Biochemist: The target is a DUF3791 domain-containing protein from Eubacteriales: MEANKILLQSLYKKIILEFSIRTGKDLEESMNYFYTSQIYELISEGVSDLHCRGAKYLAEELMLEEGFIEHKGFLK

The starting binder is a nanobody, numbered sequentially: QVQLQESGGGLVQAGGSLRLSCAASGSTSPIWSMGWYRQAPGKQREFVAISLELMTLYAGSVKGRFTISRDNAKNTVYLQMNSLEPEDTAVYYCNVKAGRTQYWGQGTQVTVSA

Structure prediction before any mutation:
Amino acid sequence: MEANKILLQSLYKKIILEFSIRTGKDLEESMNYFYTSQIYELISEGVSDLHCRGAKYLAEELMLEEGFIEHKGFLK
Amino acid sequence: QVQLQESGGGLVQAGGSLRLSCAASGSTSPIWSMGWYRQAPGKQREFVAISLELMTLYAGSVKGRFTISRDNAKNTVYLQMNSLEPEDTAVYYCNVKAGRTQYWGQGTQVTVSA
């Protein structure tokens, strides 16, 4: 459990950093987006081993969740 | 304000199937996720299935039996529930995230008799 906890915290940090780099938001704002997101809820509850997905992939889901990017342009 | 209209619940014998639907309307923001949670009497609400933009996720207890799908043109999510067991008995709640807000349906009762 302790190793998983450490790995989860490392994953969260990587997701937040990737989000910050891609969106231009500072780290504090990026942390707020992540920790109030549904993707964080799903990871923290252990849904479908989501914590095993890559940080860049999860950051892209976060950007889609928060509306910073669009998937395939389907609403335009 | 997003409005959620759930349907498809009911009473079914073990081994049977049901299909739940949830239509979202009134959203001025893109819908990122559409999914299902459930709550049995005396238990905490638990995750069932969700369709995100890049991935679809299932609770381990329903994987292989339940299938989630979306019709983005209608902003509607479906849950096909096969091989139902008495332990699947619960109120099933639609959950949608649009913009920065999660919305919840009023719930639809699913009862699986032995």

Structural biologist: All structures and binding outcomes here are computed predictions, not measurements.

Biochemist: What does L57V do to affinity?

Structural biologist: Predicted affinity increases, making this the baseline. In CDR2, leucine touches target V47, S48 and L50, while valine keeps only L50. The shorter side chain may let neighboring backbone settle closer: binder T56 gains a backbone hydrogen bond to target R53, and binder G60 gains one to target V47.

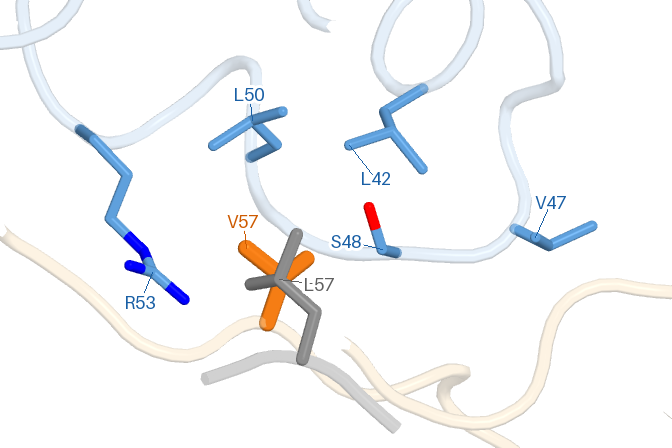
L57V beside target L42, V47, S48, L50 and R53, with the old side chain gray, the new orange and the target's residues blue. Here and below, any dashes link polar atoms that lie close in one sampled model; the text goes by what most predictions agree on, which may be fewer bonds.

Biochemist: How's binding affected by P30R+E53I?

Structural biologist: Hardly at all in the prediction, so the baseline stays. R30, in CDR1, only grazes the target. In CDR2, isoleucine gives up glutamate's hydrogen bond to target H71 and adds packing against target F74, possibly an even trade.

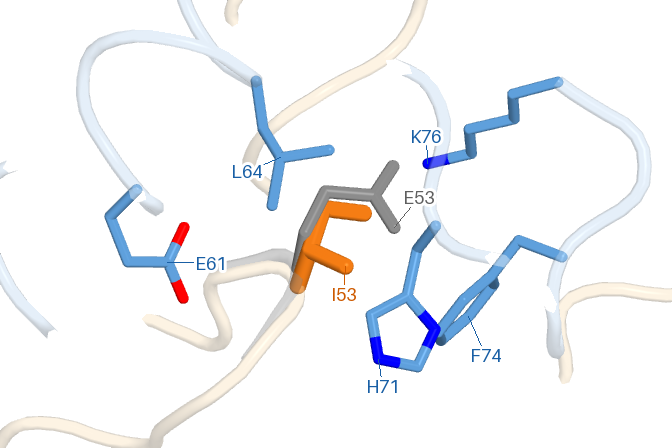
E53I near target E61, L64, H71, F74 and K76.

Biochemist: How would binding shift with P30R+W32Y+T56E+Q102Y?

Structural biologist: It is predicted to strengthen, and all four carry forward. Y32 keeps tryptophan's contacts with target E61, L64 and E65 but leaves Q38 and I39. In CDR3, Y102 lies against target Q38 and hydrogen-bonds to E41, as glutamine did. E56 keeps the backbone bond, and R30 makes no lasting contact. Tyrosine's ring and hydroxyl plausibly suit these partly polar helical surfaces, but no single substitution can be credited.

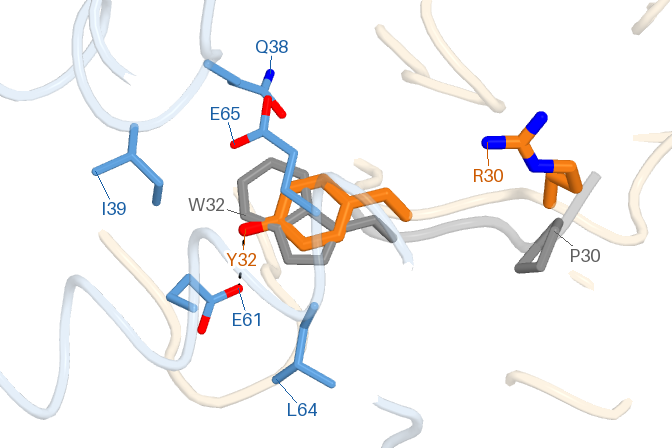
W32Y and P30R, with target Q38, I39, E61, L64 and E65.

Biochemist: Is the L52Y+K97Q variant predicted to be the better binder?

Structural biologist: No, far worse, and the model cannot place it reliably. In the baseline, binder L52 rests against target L42 and E61, and binder K97 forms a salt bridge with target E65. Tyrosine may crowd the first site, and glutamine removes the charge at the second; either could matter.

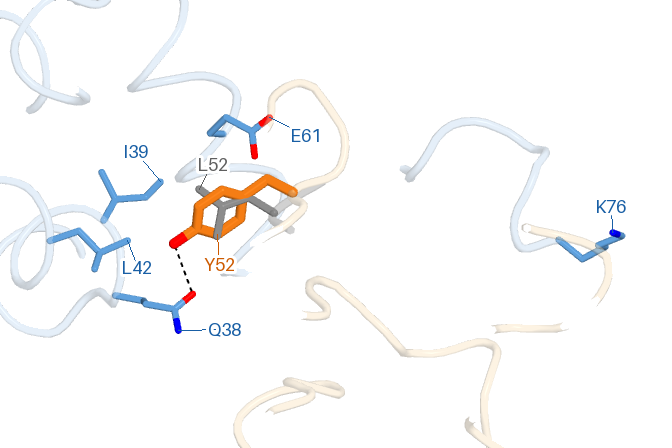
L52Y near target Q38, I39, L42, E61 and K76.

Biochemist: Is E53P+Y102D deleterious?

Structural biologist: Yes, it is predicted to be. Proline packs against target L64, H71 and F74 but lacks the amide hydrogen for a backbone bond to target E61. D102 loses tyrosine's hydrogen bond to target E41 and most of its contact with Q38, and brings negative charge to an acidic surface. Both could contribute.

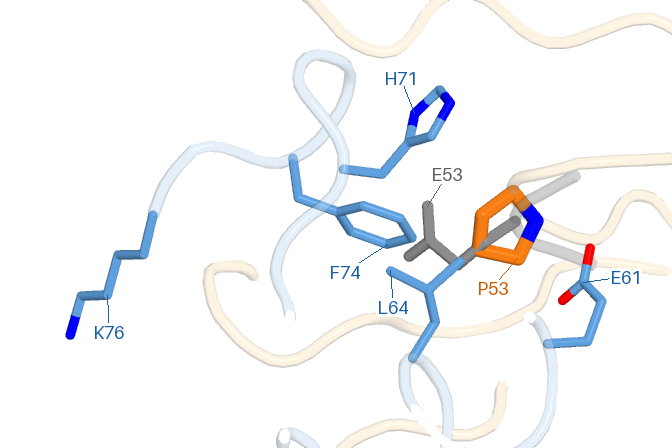
E53P near target E61, L64, H71, F74 and K76.

Biochemist: Evaluate I50L+L54G+A59V+R100L.

Structural biologist: Predicted affinity drops sharply, with no trustworthy pose. Binder I50 and A59 only brush the target in the baseline. Binder L54, however, nestles among target Y57, E60, E61, L64 and H71, and binder R100 bonds to target T36 and E66. Losing that packing or those polar links is the likelier cause.

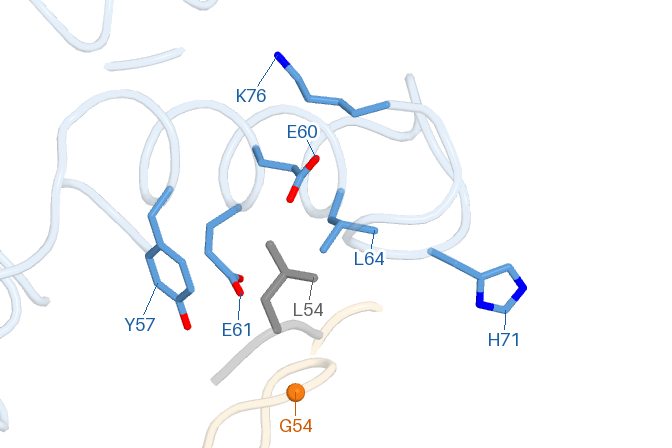
L54G amid target Y57, E60, E61, L64, H71 and K76.

Biochemist: How's binding affected by T28D?

Structural biologist: It isn't, really, in the model. Neither residue holds a contact from this CDR1 position. Binder R30 picks up hydrogen bonds to the backbone of target L64 and E65, without evident benefit, and the baseline stands.

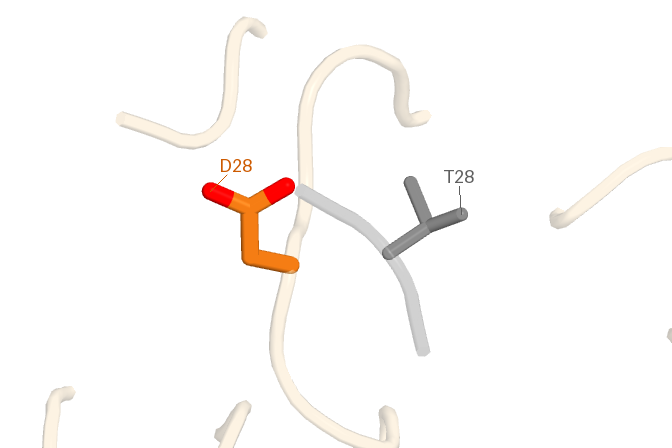
T28D, with the old binder laid onto the new pose and no target residue close enough to draw.

Biochemist: How would binding shift with S29E+E53I?

Structural biologist: It is expected to strengthen, and this becomes the baseline. Position 29 stays out of contact. I53 keeps the backbone bond to target E61 and extends its packing from L64 to H71 and F74, a patch that plausibly suits a hydrophobic side chain. Yet E53I made no clear difference alongside P30R earlier, so the surrounding sequence or S29E may matter.

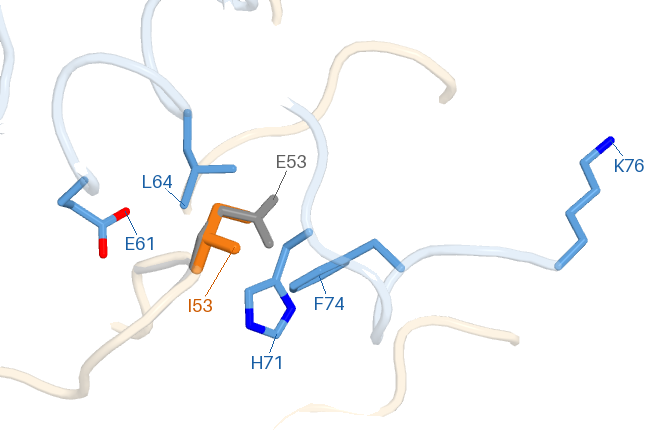
E53I beside target E61, L64, H71, F74 and K76.

Biochemist: Is A59V predicted to bind better?

Structural biologist: No, comparably, so it isn't kept. Valine turns a glancing contact with target V47 into real packing, apparently too peripheral to help.

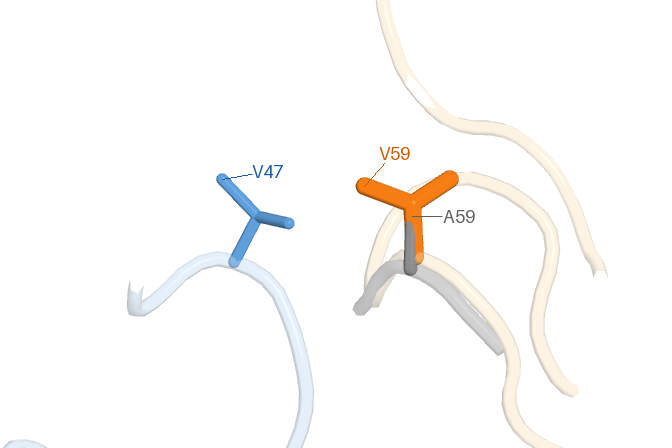
A59V beside target V47.

Biochemist: Is Y58D deleterious?

Structural biologist: Yes, according to the prediction. Binder Y58 only skims the target's V47–D49 loop, but with aspartate the backbone bond between binder G60 and target V47 disappears. The ring may steady this stretch, or target D49 may repel the new charge.

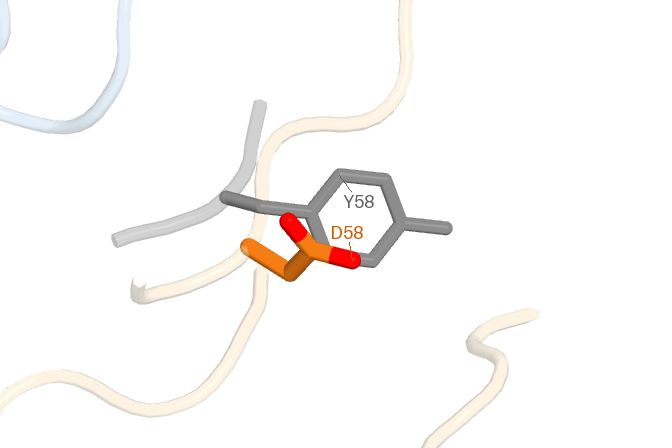
Y58D, with no target residue close enough to draw.

Biochemist: What is the effect of N95K on affinity?

Structural biologist: None discernible is predicted, and the baseline stays. Asparagine, in CDR3, grazes target Q38, whereas lysine forms a salt bridge with target E41. The cost of shedding water and fixing a flexible side chain may cancel the gain.

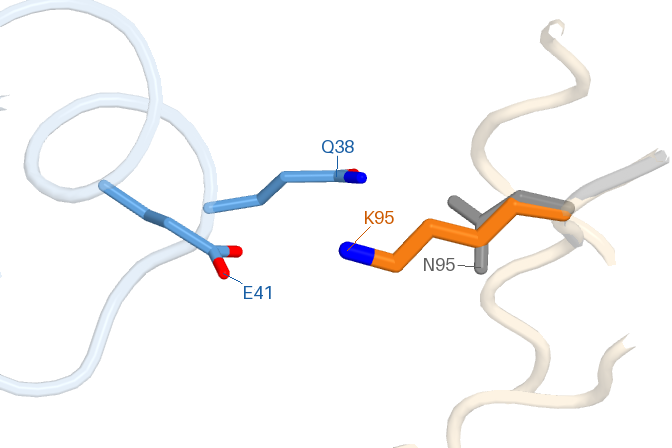
N95K near target Q38 and E41.

Biochemist: How's binding affected by L54R?

Structural biologist: Very negatively, the model predicts. Arginine forms salt bridges with target E60 and E61, but leucine's packing on both and its backbone bond to E61 are gone. So are the backbone bonds from binder E56 and G60. Despite its acidic rim, this site seems to prefer a compact hydrophobic residue.

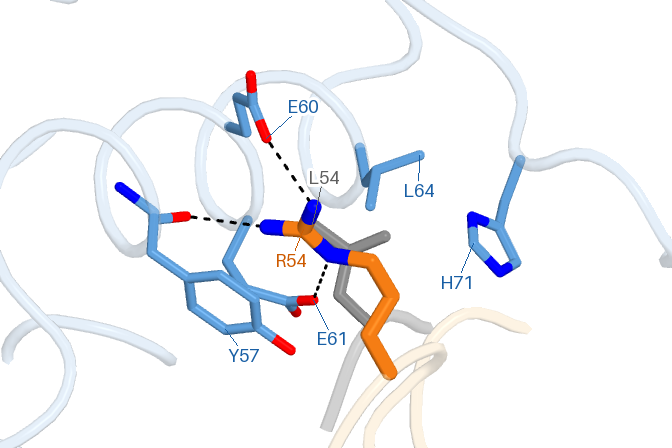
L54R amid target Y57, E60, E61, L64 and H71.

Biochemist: How would binding shift with I53P?

Structural biologist: It is expected to weaken. Proline touches target L64, H71 and F74 just as isoleucine does, but loses the backbone bond to target E61, and binder L52 slips off target L42. With proline now tested alone, that bond, or the loop shape allowing it, looks important.

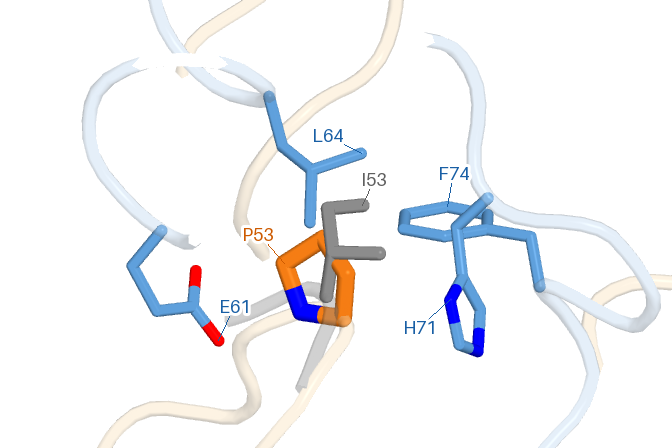
I53P near target E61, L64, H71 and F74.

Biochemist: Is L52Y+I53V predicted to be the better binder?

Structural biologist: No, much worse. V53 preserves isoleucine's contacts. Y52 adds target Q38 and I39 to leucine's L42 and E61, while binder M55 leaves target R53. Both variants containing L52Y fare badly, suggesting the ring is too bulky between these helices, though it is never tested alone.

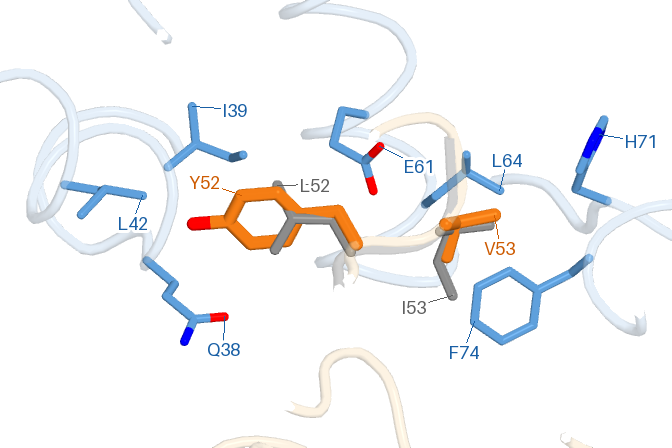
L52Y and I53V, with target Q38, I39, L42, E61, L64, H71 and F74.

Biochemist: Is Y32N+I53T deleterious?

Structural biologist: Yes, predicted binding weakens. N32 loses tyrosine's hydrogen bond to target E61 and only brushes L64 and E65. T53 keeps its backbone bond but no longer reaches target F74. Both cover less of the target, which probably explains the decline.

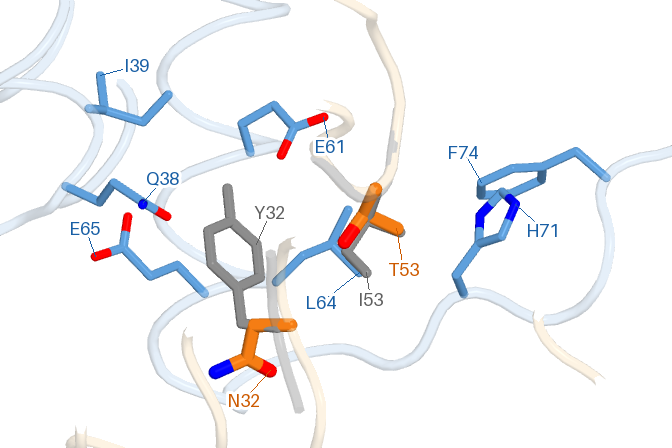
I53T and Y32N, with target Q38, I39, E61, L64, E65, H71 and F74.

Biochemist: Evaluate I53E+Y58N.

Structural biologist: Predicted affinity decreases. Glutamate retreats from target H71 and F74. N58 still skims the target loop, but binder G60 loses its bond to target V47, and binder K63 its salt bridge with target D49. Since asparagine is neutral, repulsion cannot be the whole story at 58, though the reversion at 53 may share the blame.

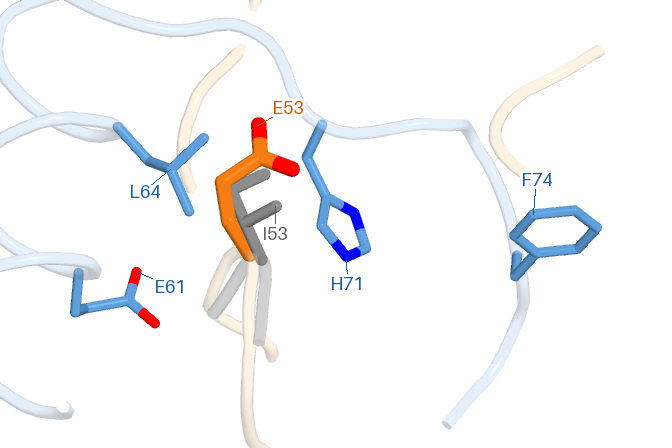
I53E near target E61, L64, H71 and F74.

Biochemist: Which design is best overall?

Structural biologist: The one carrying S29E+P30R+W32Y+E53I+T56E+L57V+Q102Y. It is predicted to bind far better than the start, with moderate confidence in its interface. Its sequence is: QVQLQESGGGLVQAGGSLRLSCAASGSTERIYSMGWYRQAPGKQREFVAISLILMEVYAGSVKGRFTISRDNAKNTVYLQMNSLEPEDTAVYYCNVKAGRTYYWGQGTQVTVSA

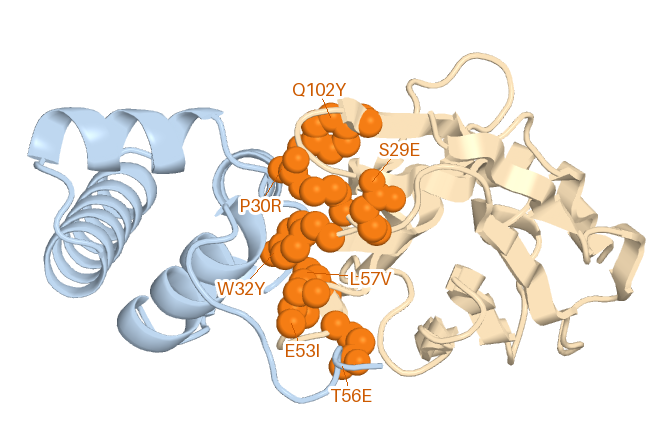
The final complex, target pale blue and binder pale orange, with side chains that differ from the start as orange spheres.

Biochemist: What does this target want from a binder?

Structural biologist: The predictions favor a hydrophobic CDR2 core: L52 against target L42, I53 over target L64, H71 and F74, and L54 beside target Y57. They favor intact backbone bonds from binder 53 and 54 to target E61, 56 to target R53, and 60 to target V47, apparently helped by a small valine at 57 and tyrosine at 58. Around that core, the best design sets Y32 against target E61, Y102 against target Q38 and E41, and K97 opposite target E65.

They disfavor proline at 53, arginine at 54 and aspartate at 58. On evidence from combined substitutions, they also disfavor a bulky ring at 52, glycine at 54, and short polar residues at 32 or 102. Added contacts at the margins, even a salt bridge, bring little predicted gain.